The target is a bacterial pyridoxamine 5'-phosphate oxidase N-terminal domain-containing protein.

Target sequence: MRWDGFEQACPEIATLARERFAKDEVVLVGTIRRDGSPRISPNECDFAAGRLFVSMMWRSKKALDLLRDPRVVVHSTPSDRMNPGGDIKLYGSVVDERDPAVREAFRDAIRARIDWAPDEPEFHCFSVDVEQAGYVRFSQDTFEIWRWTPDAGFSTELRPND

Starting minibinder sequence: MMSQEERRALAALIDEILEANGLKYLADVAQLTEPQFRRFRDILVAGLQGFSPFAQWLAMSALEDLFPHD

In silico complex, binder last:
Amino acid sequence: MRWDGFEQACPEIATLARERFAKDEVVLVGTIRRDGSPRISPNECDFAAGRLFVSMMWRSKKALDLLRDPRVVVHSTPSDRMNPGGDIKLYGSVVDERDPAVREAFRDAIRARIDWAPDEPEFHCFSVDVEQAGYVRFSQDTFEIWRWTPDAGFSTELRPND
Amino acid sequence: MMSQEERRALAALIDEILEANGLKYLADVAQLTEPQFRRFRDILVAGLQGFSPFAQWLAMSALEDLFPHD
């Protein structure tokens, strides 16, 4: 589901993710290596044109992973040892955005954020289609767990923190 | 996390090291031999002195992501 569709379907997690990713400016991206083993890499992200972009440097290993197998996870970065903002996880697949209008929308967004944009054609313009989402927050006495899938919708749970 | 000023300084450092090696893009480090790559990395580590830990982490992660060996 494209970001704007996910945002309509699960505003609870989508709002939280927009705030956290804007504050952090960097996320962790999980990709699948050629041998099937995991790779985790830092990556900047940008919201534009109803999409969550995880644009990548031309021919980087993580980009080559996604060209071979588009399955991706996007995870919030921990801000400190206690991590009071919790963990946000988005599971899905990337779209290799080839439409010039979409690519320019990304370039406009990153230019507005950091006063720089990559030159065509030498960047990978990936957007994330969300297929499952989660959020976990630890407090003194409880685990707060938020979940979303397209079939079950949004749900929350509090568990005692042993 | 990283100011625009620090982003520009990081980009300038990387471009300087690339130019010194006859390379245009950071991805071109994949063309280096392993000894050449180690020298590139060592120069980058030295040049990162004074940058924030976050900037150092991003730069080193990007370099590792681009080198063809694990």

All structures and changes in binding described here are computational predictions, with no laboratory measurement behind them.

## Variant 1: Q4D

Q4D puts a negative charge in the binder's first helix. The starting design has no reliable placement on the target, so Q4 has no assignable partner. The change is predicted to be neutral. The variant's placement is also uncertain, and the starting design remains the parent sequence, on which further changes are made.

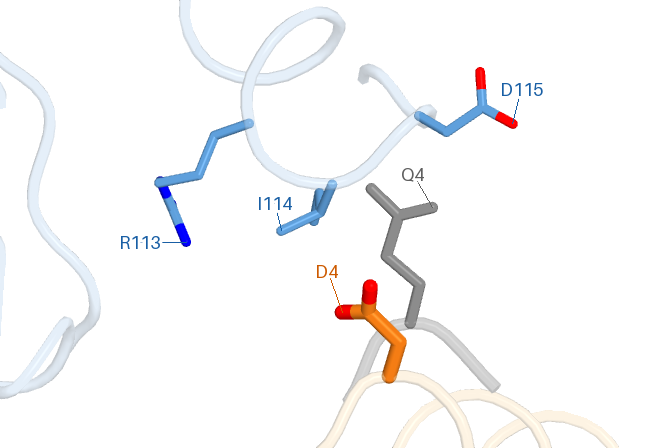
Q4D near target R113, I114 and D115, with the old side chain in gray, the new one in orange and target residues in blue. Dashes in these pictures mark polar contacts in a single prediction; the text counts only contacts that most of the models share.

## Variant 2: F54D

In helix 4, F54D exchanges an aromatic ring, whose contacts are undefined, for a small carboxylate. This variant is predicted to bind more weakly and is set aside. Loss of hydrophobic surface may be responsible, but there is no dependable complex to check this against.

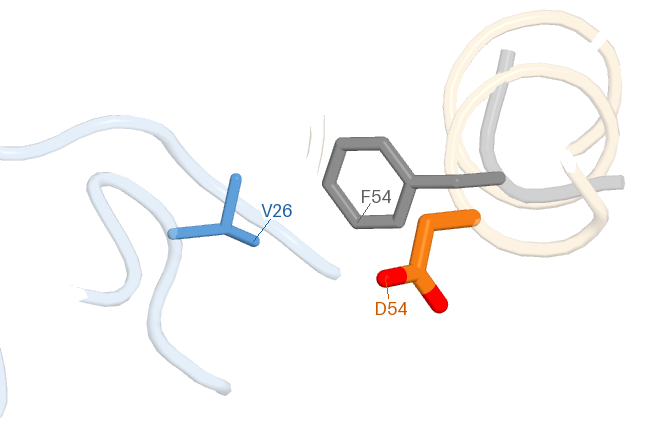
The binder's F54D change beside target V26.

## Variant 3: D65A

D65A trims an acidic residue in helix 4, again without established partners, to a methyl group. The change is predicted to be harmful, so D65 stays. The carboxylate may be useful, although neither design docks clearly enough to show how.

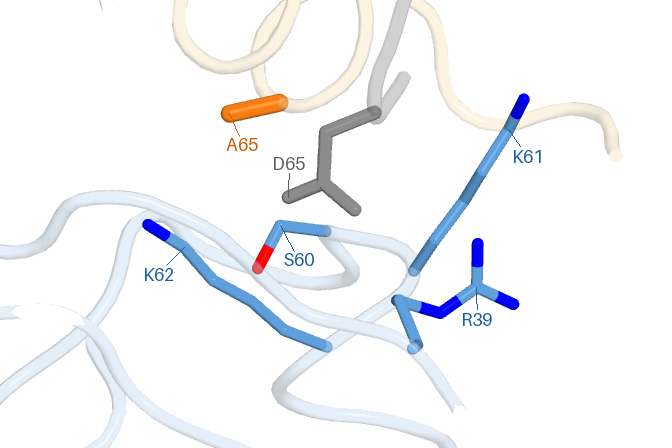
D65A on the binder, with target R39, S60, K61 and K62.

## Variant 4: Q4K and D65Y

Q4K adds a positive charge to helix 1, while D65Y places an aromatic ring in helix 4. Neither original residue has reliable contacts. Together the changes are predicted to be deleterious, and both are dropped. The binding mode stays unresolved; the result fits a preference for aspartate at binder position 65, but Q4K could contribute.

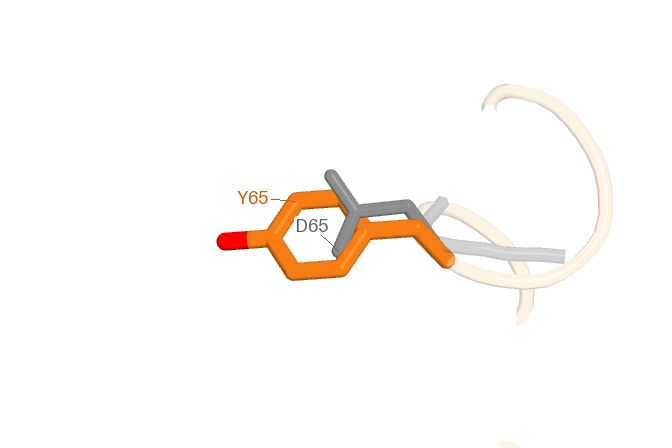
D65Y, with the parent binder laid onto the variant's pose and no target residue near enough to draw.

## Variant 5: E64Y

E64Y replaces the neighboring acid in helix 4, whose partners are likewise unknown, with tyrosine. Weaker binding is predicted, and the parent sequence keeps E64. With the placement still uncertain, contacts offer no explanation.

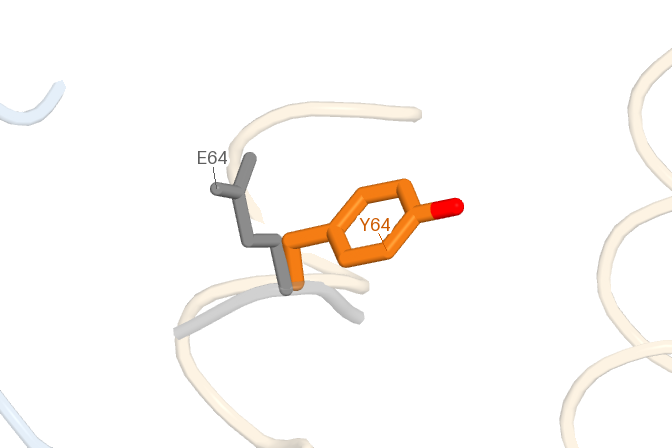
The binder's E64Y change, with no target residue within drawing range.

## Variant 6: R7K

R7K preserves a positive charge in helix 1 while exchanging a guanidinium group for an amine. What R7 touches in the parent sequence is unclear. The change is predicted to be harmless, but it brings no defined binding mode and is not retained.

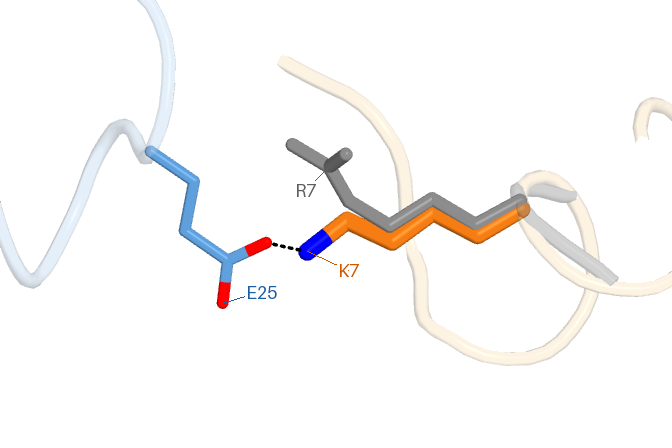
R7K near target E25, with the parent binder superimposed on the variant's pose.

## Variant 7: F54Y and D70N

F54Y adds a hydroxyl to a ring in helix 4, and D70N neutralizes the binder's last side chain. Neither old residue can be paired confidently with the target. The combination is predicted to be neutral, leaving the parent sequence unchanged. Both changes roughly preserve shape, though tolerance means little while the complex remains so uncertain.

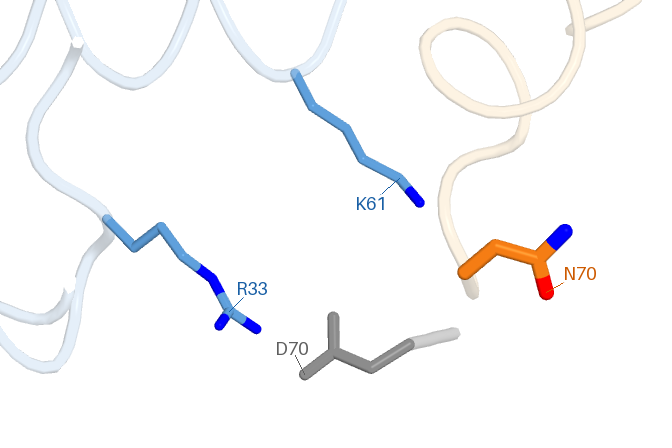
D70N on the binder, alongside target R33 and K61.

## Variant 8: L58I

L58I moves the branch point of a hydrophobic side chain in helix 4, where contacts are still undetermined. The variant is predicted to bind about as well as the parent sequence, which keeps L58. Similar size and chemistry may account for this, but no trustworthy pose emerges.

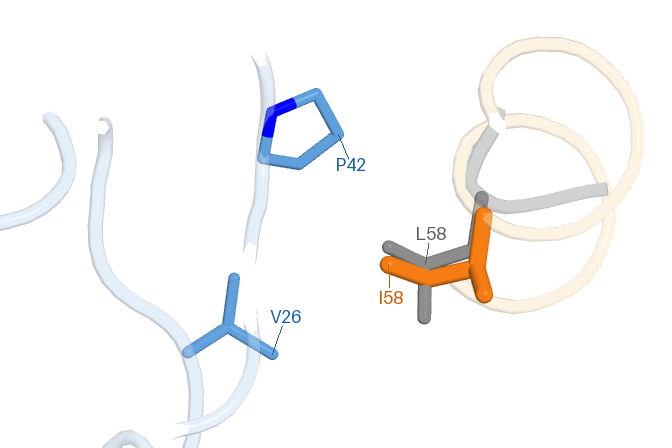
The binder's L58I change next to target V26 and P42.

## Variant 9: A27S and F67N

A27S adds a hydroxyl in helix 2, and F67N replaces an aromatic ring in the C-terminal loop with a small amide. Neither A27 nor F67 has a defined partner. The variant is predicted to bind far more tightly and becomes the parent sequence.

The binder now takes up a definite position. Its S27 forms a hydrogen bond to target E120, while its N67 grazes target K61. The new bond could anchor helix 2, or removing the ring could disfavor competing arrangements; this pair alone cannot separate the two effects.

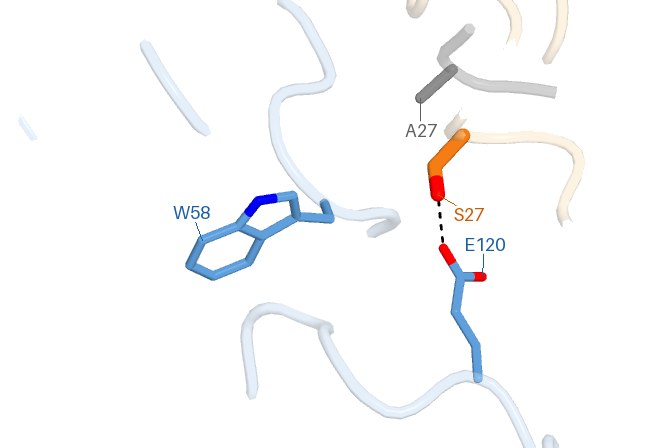
A27S on the binder, with target W58 and E120.

## Variant 10: F54H and L66P

F54H and L66P both alter helix 4, where F54 rests against target V26 and L66 against target M57 and S60. The pair is predicted to be strongly deleterious and is discarded.

The binder loses its defined placement. Histidine is a more polar partner for valine, and proline both removes leucine's reach and lacks the backbone NH that a helix uses. Either could undermine the interface.

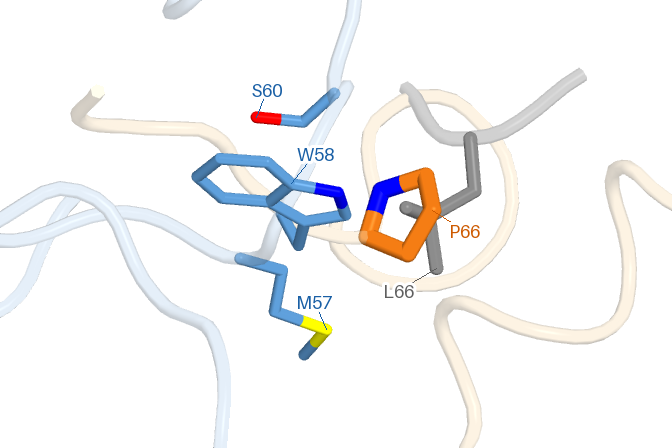
L66P near target M57, W58 and S60, with the variant laid onto the parent's pose.

## Variant 11: L66Q and N67L

L66Q and N67L reverse the order of a hydrophobic and a polar residue at the end of helix 4. In the parent sequence, L66 lies against target M57 and S60, and N67 just reaches target K61. The variant is predicted to bind more weakly and is not kept.

Binder Q66 retains only target M57, and L67 makes the same marginal contact as N67. Nearby, binder D65 trades packing on target K61 for a salt bridge with K62, binder H69 gains a backbone hydrogen bond to target K61, and binder D70 meets target R33. These additions apparently cannot offset poorer packing at position 66, a hydrophobic residue at 67, or both.

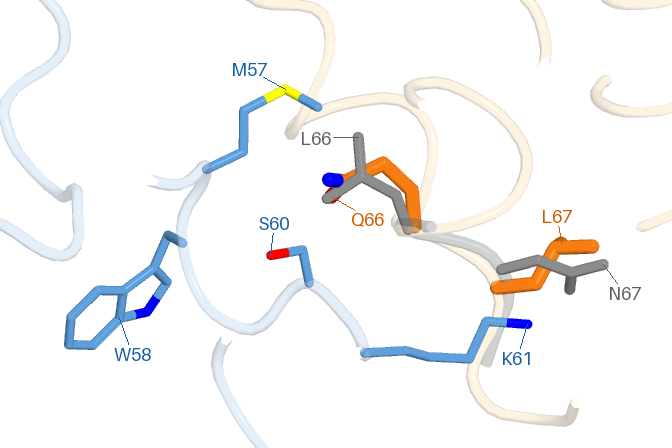
L66Q and N67L beside target M57, W58, S60 and K61.

## Variant 12: Q4R and A30Q

Q4R introduces a long cationic side chain in helix 1, where Q4 hydrogen-bonds to the backbone of target I114. A30Q lengthens a helix 2 residue that has no persistent target contact. The changes are predicted to be beneficial, and both enter the parent sequence.

Binder R4 forms a salt bridge with target D115, and binder Q30 reaches the backbone of target W58 with a hydrogen bond. Each plausibly suits the polar groups of a target loop, although their separate contributions are unknown.

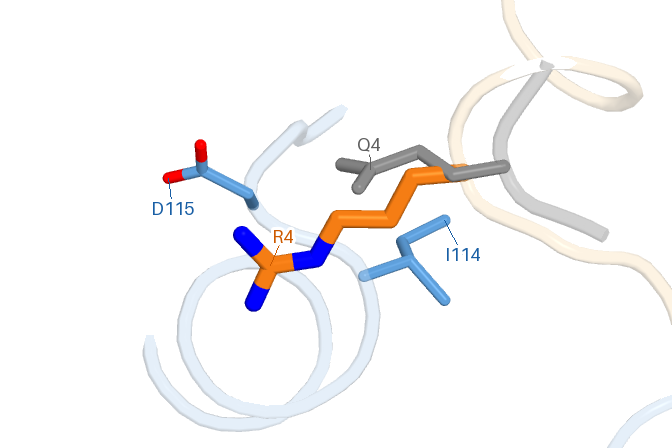
The binder's Q4R change with target I114 and D115.

## Variant 13: R4T and Q30E

R4T shortens the residue paired with target D115, and Q30E turns the amide bonded to the backbone of target W58 into an acid. Much weaker binding is predicted, so R4 and Q30 stay.

Binder T4 only brushes target I114. Binder E30 gains a salt bridge with target R59 but gives up the backbone bond, perhaps because a carboxylate cannot donate a hydrogen bond. The new charge pair seems insufficient to replace what is lost.

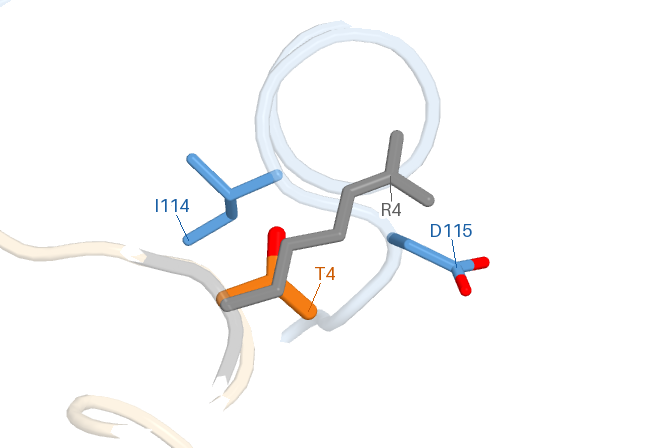
R4T on the binder, near target I114 and D115.

## Variant 14: V29S and Q30N

In helix 2, V29S makes a residue with no lasting target contact polar, while Q30N shortens the side chain that reaches the backbone of target W58. The pair is predicted to be harmful and is left behind.

Neither new residue holds a contact with the target. Asparagine is probably too short to span the gap, though losing valine could also disturb the binder's own packing.

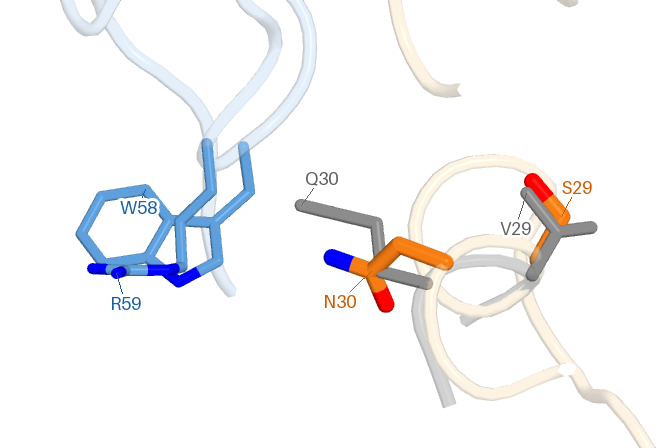
V29S and Q30N, with target W58 and R59.

## Variant 15: A11I

A11I enlarges a helix 1 residue that does not consistently touch the target. The change is predicted to be helpful and joins the parent sequence.

Binder I11 now packs against target W116. Its branched hydrocarbon probably covers part of the indole ring that alanine cannot reach. Because the change comes alone, the predicted gain can be assigned to this position.

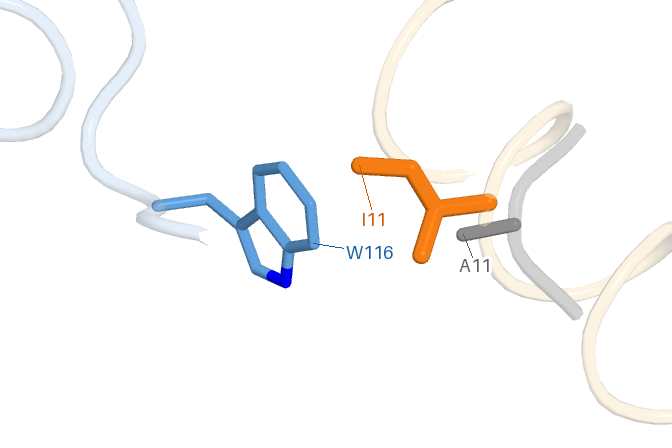
The binder's A11I change beside target W116.

## Variant 16: L66D

L66D puts a carboxylate where the leucine of helix 4 contacts target M57 and S60. The variant is predicted to bind more weakly, and L66 is retained.

Binder D66 stays against target S60 and hydrogen-bonds to the backbone of K61, but loses M57. Farther away, binder Y25 shifts from target D119, E120 and P121 to M57 and W58, and binder K24 forms a salt bridge with target E122. A likely reading is that the methionine favors a nonpolar neighbor, which also fits the variants carrying proline or glutamine here.

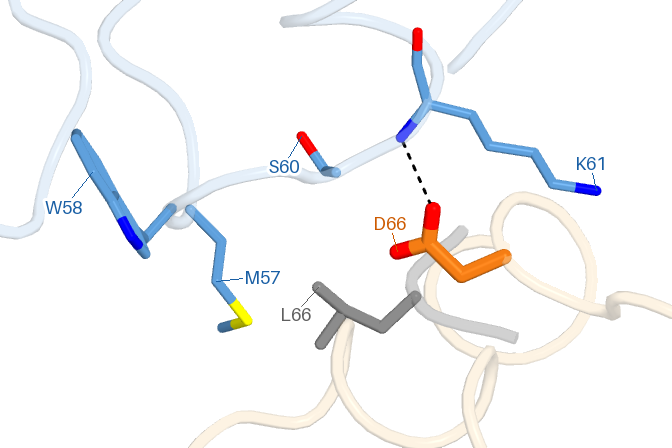
L66D among target M57, W58, S60 and K61.

## Variant 17: Y25R and Q30L

Y25R replaces a ring, in the loop before helix 2, that lies across target D119, E120 and P121. Q30L removes the amide bonded to the backbone of target W58. The combination is predicted to be highly deleterious, and the parent sequence stands.

Binder R25 pairs with target E122, while L30 merely skims target W58 and R59. Binder S27 leaves its hydrogen bond with target E120 to rest on W58, and binder D28 comes close to the like charge of target E122. Lost ring packing, lost hydrogen bonds and repulsion may all contribute.

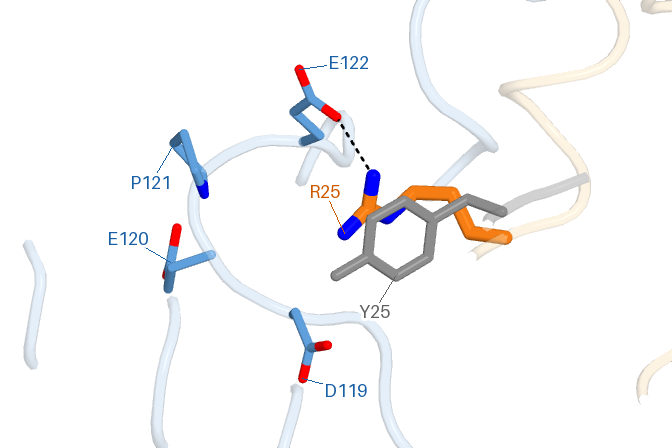
Y25R on the binder, with target D119, E120, P121 and E122.

## Variant 18: S27A

S27A removes the helix 2 hydroxyl that hydrogen-bonds to target E120. The change is predicted to be neutral, and the parent sequence keeps S27.

Binder A27 lightly touches target W58 and E120, while binder Y25 gains a possibly compensating hydrogen bond to the backbone of target D119. The hydroxyl thus appears dispensable. This points toward F67N as the main source of the gain in variant 9, although the surrounding sequence has since changed.

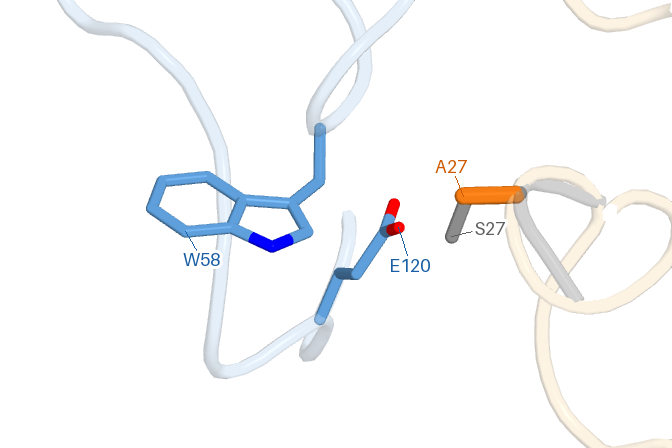
The binder's S27A change near target W58 and E120.

## What the target favors

The best design is variant 15, which carries Q4R, A11I, A27S, A30Q and F67N. It has a confidently modelled interface and is predicted to bind far more tightly than the starting design.

Final sequence: MMSREERRALIALIDEILEANGLKYLSDVQQLTEPQFRRFRDILVAGLQGFSPFAQWLAMSALEDLNPHD

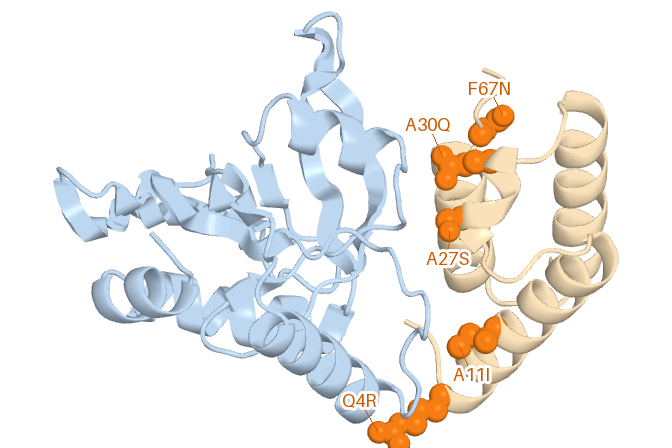
The whole final complex, with the target in pale blue, the binder in pale orange and side chains that differ from the start as orange spheres.

Along binder helix 1, the predictions favor long cationic side chains beside a sizeable hydrophobic one. In the final model, binder R7 forms salt bridges with target E25 and E44, despite lying near target R113. Binder R8 pairs with target D115, while R4 here hydrogen-bonds to the backbone of target R113. Binder I11 covers target W116, the one predicted gain isolated by a single change.

Around helix 2, the favored arrangement has an aromatic residue at position 25 against target D119 to P121, leucine at 26 against target M57, and an amide at 30 long enough to reach the backbone of target W58. Position 27 accepts serine or alanine.

In helix 4, the models favor hydrophobic side chains: binder F54, W57 and L58 cover the strand residues V26, L28 and P42 of the target, and binder L66 meets target M57. A polar, acidic end suits the target's lysines, with binder E64, D65, N67 and D70 gathered around target K61, and D65 also engaging target K62.

The predictions argue against aspartate at binder position 54 or 66 and against replacing the acids at 64 and 65. With less certainty, because the changes come in pairs, they disfavor proline or glutamine at 66, a hydrophobic residue at 67, and the loss of R4, Y25 or Q30. Variants that gain a salt bridge while giving up packing or a backbone hydrogen bond at position 25, 30 or 66 are consistently predicted to bind more weakly.